Interviewer: The target is a bacterial transcriptional regulator of the HxlR family: MKINRSNCPLASALDIVGDKWSLLVIRDLFLGKKTFTEFLKSPEKIATNILANRLETLSKKGLLKYTKLPNDQKTKIYYLTDKGIDMYPIIYEMINWSSRNINMEFGHTGKVLINHFENTQQEIVIADAQSAYRSERLDILAHSS

The starting binder is an antibody Fv: VH: EVQLVESGGGLVQPGGSLRLSCAASGFTISKFFIHWVRQAPGKGLEWVGWIYPKDNDTDYADSVKGRFTISADTSKNTAYLQMNSLRAEDTAVYYCARLQMPEDYWGQGTLVTVSS VL: DIQMTQSPSSLSASVGDRVTITCRASQDSGFFLAWYQQKPGKAPKLLIYSAYLLASGVPSRFSGSGSGTDFTLTISSLQPEDFATYYCQQSFTTPYTFGQGTKVEIK

Computed backbone of the complex, before any changes:
Amino acid sequence: MKINRSNCPLASALDIVGDKWSLLVIRDLFLGKKTFTEFLKSPEKIATNILANRLETLSKKGLLKYTKLPNDQKTKIYYLTDKGIDMYPIIYEMINWSSRNINMEFGHTGKVLINHFENTQQEIVIADAQSAYRSERLDILAHSS
Amino acid sequence: EVQLVESGGGLVQPGGSLRLSCAASGFTISKFFIHWVRQAPGKGLEWVGWIYPKDNDTDYADSVKGRFTISADTSKNTAYLQMNSLRAEDTAVYYCARLQMPEDYWGQGTLVTVSS
Amino acid sequence: DIQMTQSPSSLSASVGDRVTITCRASQDSGFFLAWYQQKPGKAPKLLIYSAYLLASGVPSRFSGSGSGTDFTLTISSLQPEDFATYYCQQSFTTPYTFGQGTKVEIK
Repeated sequence: MKINRSNCPLASALDIVGDKWSLLVIRDLFLGKKTFTEFLKSPEKIATNILANRLETLSKKGLLKYTKLPNDQKTKIYYLTDKGIDMYPIIYEMINWSSRNINMEFGHTGKVLINHFENTQQEIVIADAQSAYRSERLDILAHSS
Repeated sequence: EVQLVESGGGLVQPGGSLRLSCAASGFTISKFFIHWVRQAPGKGLEWVGWIYPKDNDTDYADSVKGRFTISADTSKNTAYLQMNSLRAEDTAVYYCARLQMPEDYWGQGTLVTVSS
Repeated sequence: DIQMTQSPSSLSASVGDRVTITCRASQDSGFFLAWYQQKPGKAPKLLIYSAYLLASGVPSRFSGSGSGTDFTLTISSLQPEDFATYYCQQSFTTPYTFGQGTKVEIK
């Protein structure tokens, strides 16, 4: 666990999600991934030990939790807390910043997402992503033990 | 008001070619992905491909790759589907669409019949 | 490519019935799942996007759920105008494949 470097709000946020992987795990939860095995399949190819550490840290910081299905007590089903869901606007702004400032050819999925952000009001994009996720979380919790 | 109108469908022999047009009004096509979707008589929907005219980026279903080309003329606000080496299984109603959620806009479709 | 398999291929139902249609993706499709309604001779119409969200003007009797590979469309109380063919479509990656369709017919 990191020791707080300062009382700066930005520094404090980075102490939680300032590594290369934590925001990608949160992104993957917003993409419907829920299990350790599913997170490992992300194109960025996170190592198993790093993923385990990030899931633990995000859980201890209150951004995610897990549950289990009644008929599968081996598999952890991860879900975002409201604190974790509140990270989506930050991911939204980072994607927009990358779109404007990084000169590269993004993949087709990235282009579709960037086009959606450009043609849709920010409030709607964020509300839709968070609402779809909250609906899935309700389904997860309704079916868990 | 957003509208899409397909044209250019008709009867064509196997091995032939045909170009479909998708004329857009009420929006600027350069800002949106324009999709082509087809439906064979009595069958389901099949995605054909798309164009993002801003970048001239295209992608295609495997069933049409190498035979079909999607293009756009932004000065005419029109997308095109060039169909070459046509086969009987390409017989379908062809739709163009703007599928930018939460809204969808479709043309009425144009029929292409590939028959001897 | 991600293949989408709908179940059932057709069903018969009465006005007022609860109808459930399922769609299975061959690969993880996240939330990138739409449901379309199509009536004979007409273009498709969007019902559900992002697996859960109602499109503009769609009645609240329609609902969607699921993520990843397993998705469901539910009509809570079937109305006469709901007799149509329903398609799921994934938009996670190209090609943006449709399911084969489910025809909902009057009993």

Where do they meet?

Designer: On a mostly helical surface. The heavy chain (HC) covers target residues from H108 to N119, while the light chain (LC) meets those around L31 and from D128 to D139. Binder residues carry their chain label, and numbering is sequential along each chain. Nothing here is measured: the structures are computed, and each outcome reflects how a prediction model scores that variant's interface.

Interviewer: With the start as our reference, what does HC Y52R in CDR-H2 do?

Designer: It is far inferior by the score. The tyrosine packs against target N115 and hydrogen-bonds to it, whereas arginine only grazes E118. HC F33 and HC W50 also lose packing, suggesting that the ring helps seat its aromatic neighbours.

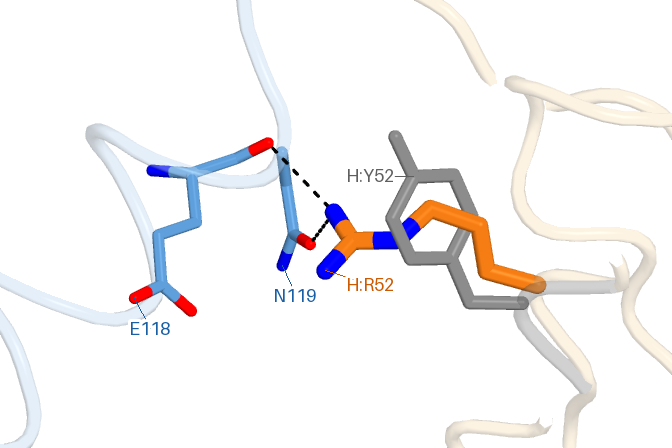
HC Y52R near target E118 and N119, with the old binder overlaid on the new pose, the old side chain gray, the new orange and the target blue. The close-ups each come from a single predicted structure, whose polar contacts are dashed; the description keeps to bonds found in a majority of the models.

Interviewer: And LC Y52T, in CDR-L2?

Designer: That design is superior by the score and becomes the reference. Tyrosine spreads across target S135, E136 and D139, while threonine concentrates on S135, adding a hydrogen bond there. A small polar residue may fit this helix more comfortably, even though some contacts elsewhere disappear.

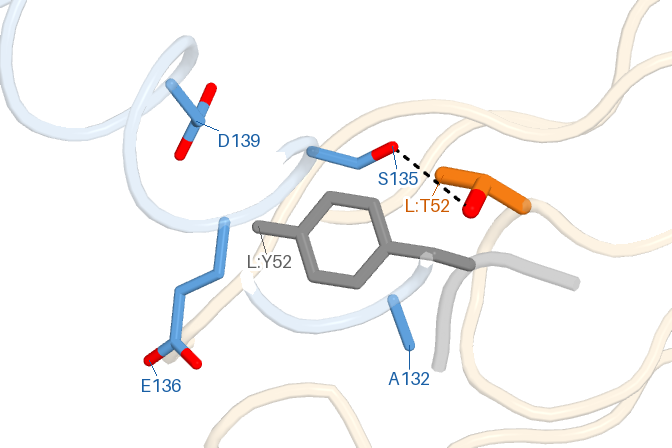
LC Y52T beside target A132, S135, E136 and D139.

Interviewer: What about HC D57W, in CDR-H2?

Designer: By the score, it is far inferior. Aspartate sits near the like-charged target E105, but forms a salt bridge with K111 and a hydrogen bond with H108. The variant cannot be placed reliably, so blaming the missing charge is only an inference.

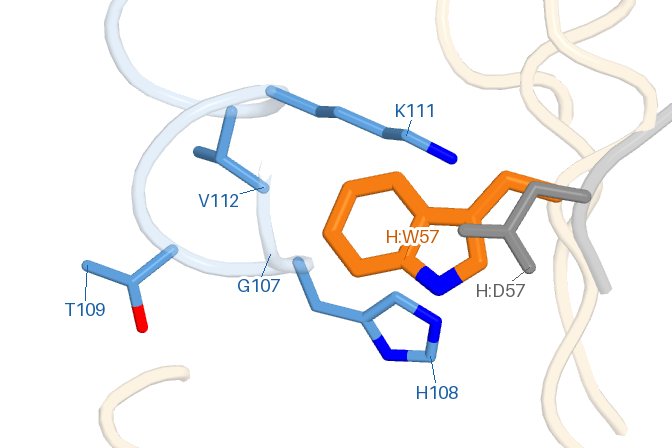
HC D57W overlaid on the earlier pose, with target H108, K111 and V112.

Interviewer: How does LC F32I fare in CDR-L1?

Designer: It scores as far inferior to the reference. Phenylalanine rests against target L31, and isoleucine finds no lasting contact. Being hydrophobic seems insufficient without the ring's reach or shape.

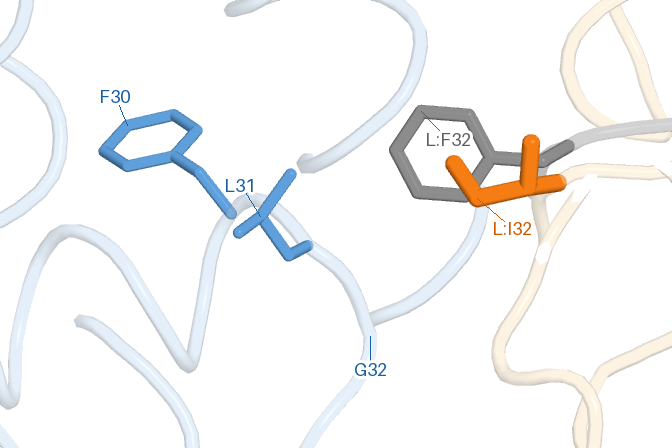
LC F32I with target F30, L31 and G32.

Interviewer: What happens with HC W50S/Y52M, both in CDR-H2?

Designer: The pair is inferior by a wide margin. It removes the tryptophan lying against target H108 and the tyrosine against K111 and N115, and no dependable pose emerges. Lost aromatic packing is a plausible cause, but neither substitution can be singled out.

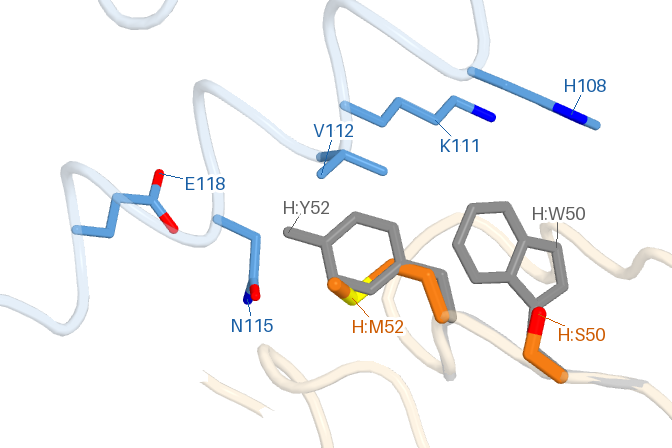
HC W50S/Y52M overlaid on the earlier pose, with target H108, K111 and N115.

Interviewer: And glutamine in CDR-L1, LC F32Q?

Designer: Far inferior by the score. Its placement is uncertain, so there are no new contacts to interpret. Together with isoleucine, it suggests that target L31 is best served by the aromatic ring.

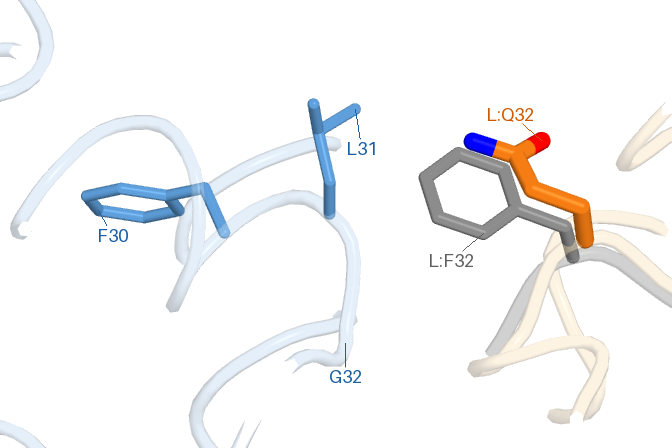
LC F32Q beside target F30, L31 and G32.

Interviewer: In CDR-H3, what comes of HC M101I?

Designer: The score rates it superior, so it joins LC Y52T in the reference. Methionine only brushes target H116 and T120. Isoleucine packs against H116, and its backbone hydrogen-bonds to that residue. The stiffer, branched side chain may settle the loop, although the salt bridge from HC K54 to target E118 is lost.

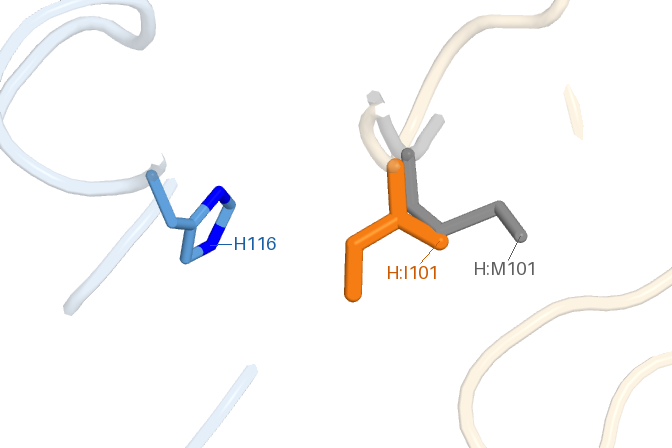
HC M101I with target H116.

Interviewer: How about LC Y96E, in CDR-L3?

Designer: This one is far inferior by the score. Tyrosine only skims target V112, while glutamate packs against H108 and hydrogen-bonds to it. However, HC D57 loses its own hold on H108, so the new bond may be more an exchange than a gain.

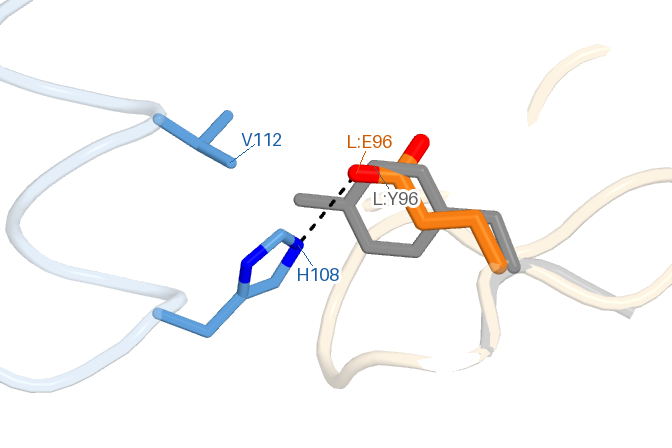
LC Y96E near target H108 and V112, with the old binder overlaid on the new pose.

Interviewer: What does HC P102N do in CDR-H3?

Designer: It leaves the design far inferior by the score. Proline hardly reaches target T120, and asparagine gains packing against H116. Elsewhere, HC Y52 loses contact with target K111 and HC D57 with H108, but the contacts do not clearly explain so large a drop.

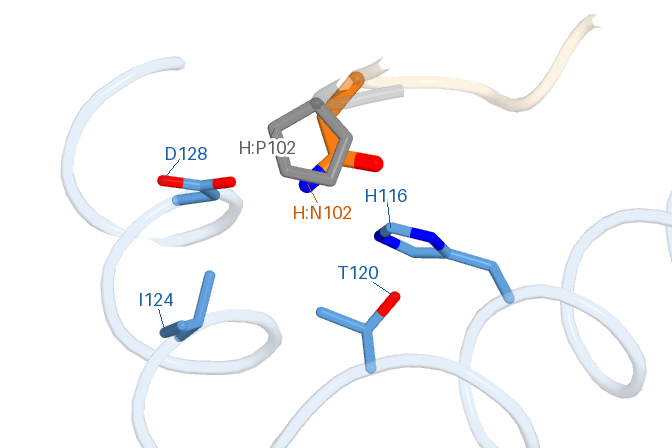
HC P102N with target H116, T120, I124 and D128.

Interviewer: And HC P102N/LC T94S, which adds a CDR-L3 substitution?

Designer: Together they are superior by the score, and both enter the reference. Asparagine again lies against target H116, and serine lightly touches H108, where threonine has no stable contact. HC F33 gains packing with target H108, HC I101 with V112 and LC F92 with L31, though HC D57 and HC I101 lose hydrogen bonds. Since HC P102N alone fares badly, serine makes the difference in this pairing, perhaps by letting the loops resettle. Its effect alone is unknown.

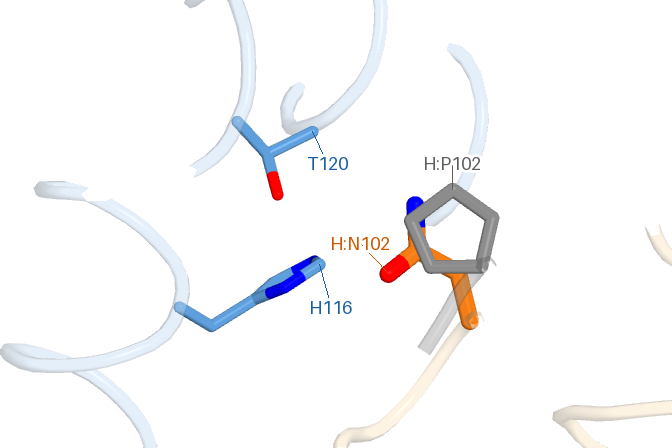
HC P102N beside target H116 and T120.

Interviewer: What of HC D57Y/LC T93Q, in CDR-H2 and CDR-L3?

Designer: That design ranks as far inferior. Tyrosine packs against target H108 and K111 and hydrogen-bonds to H108, but gives up the K111 salt bridge. Glutamine loses threonine's faint contact with H108 and T109. Either could be responsible, though a need for the acid would also fit HC D57W.

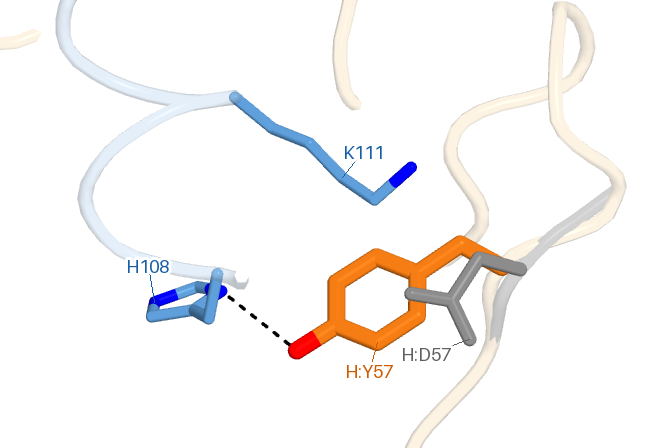
HC D57Y with target H108 and K111.

Interviewer: How does LC Y96E do on the current reference?

Designer: It is inferior by the score. Here tyrosine already packs against target H108 and hydrogen-bonds to it, and glutamate does the same, while LC D28 loses its salt bridge to target K34. In both backgrounds, a neutral ring seems to suit this position better than an acid.

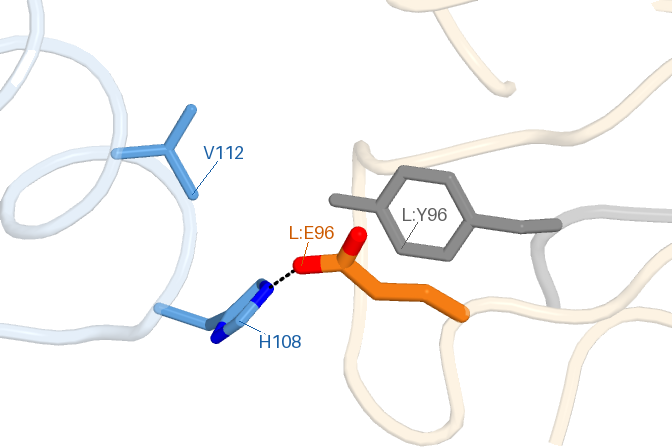
LC Y96E beside target H108 and V112.

Interviewer: And LC F31M, in CDR-L1?

Designer: The score marks it as inferior. Phenylalanine lies across target A132, Y133 and E136, whereas methionine touches L31 instead. The flexible chain probably cannot replace a broad ring against that helix.

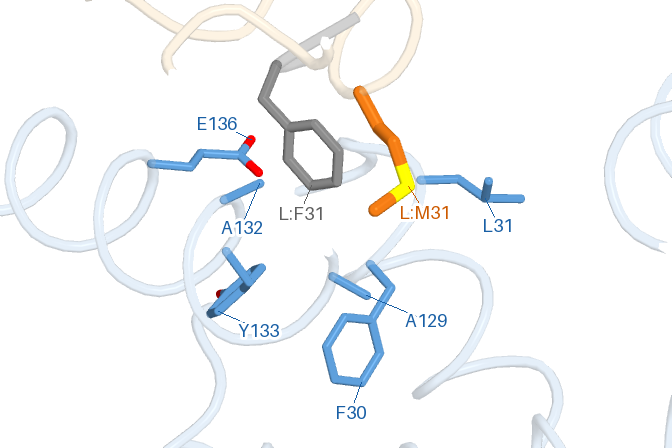
LC F31M with target L31, A132, Y133 and E136.

Interviewer: What happens when they combine as LC F31M/Y96E?

Designer: The combination is inferior to the reference by the score. Methionine only grazes target F30, L31 and A129, while glutamate keeps the H108 contacts. LC F32 gains packing with target T109, V112 and L113, which apparently does not offset the missing rings and the lost bonds to target K34 and D139.

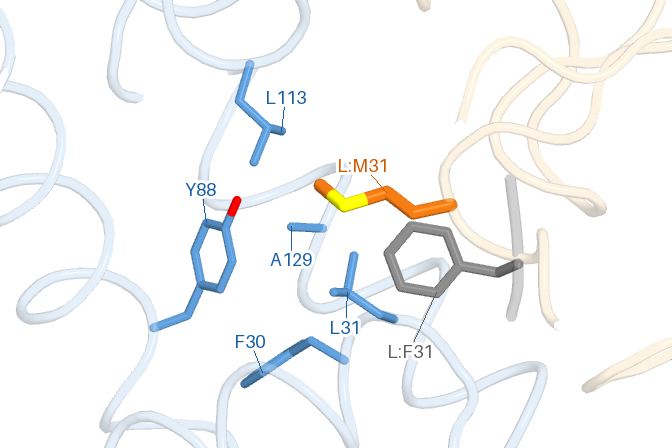
LC F31M near target F30, L31 and A129, with the old binder overlaid on the new pose.

Interviewer: Which design is best overall?

Designer: The one carrying HC M101I/P102N and LC Y52T/T94S. It is far superior to the start by the score, and its interface is predicted with confidence: VH: EVQLVESGGGLVQPGGSLRLSCAASGFTISKFFIHWVRQAPGKGLEWVGWIYPKDNDTDYADSVKGRFTISADTSKNTAYLQMNSLRAEDTAVYYCARLQINEDYWGQGTLVTVSS VL: DIQMTQSPSSLSASVGDRVTITCRASQDSGFFLAWYQQKPGKAPKLLIYSATLLASGVPSRFSGSGSGTDFTLTISSLQPEDFATYYCQQSFTSPYTFGQGTKVEIK

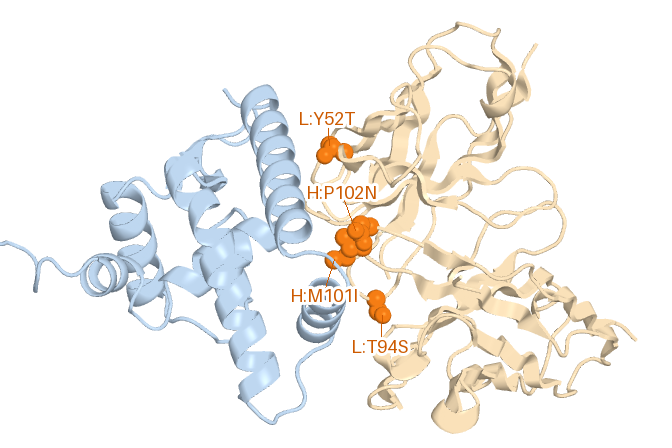
The final complex, with the target pale blue, the binder pale orange and side chains that differ from the start as orange spheres.

Interviewer: So what does this target want from a binder?

Designer: The predictions favor aromatic packing: HC F33, HC W50, HC Y52 and LC Y96 along the helix bearing target H108 and K111, LC F32 and LC F92 against L31, and LC F31 against A132, Y133 and E136. They also appear to favor an acid at HC 57 facing target K111.

Compact side chains do well elsewhere: threonine at LC 52 against target S135, and isoleucine at HC 101 against H116. Asparagine at HC 102 is favored only alongside serine at LC 94. For predicted binding, avoid replacing the rings at HC 52, LC 31 and LC 32, putting bulk at HC 57, or placing glutamate at LC 96. Weigh every new contact against what the rest of the interface gives up.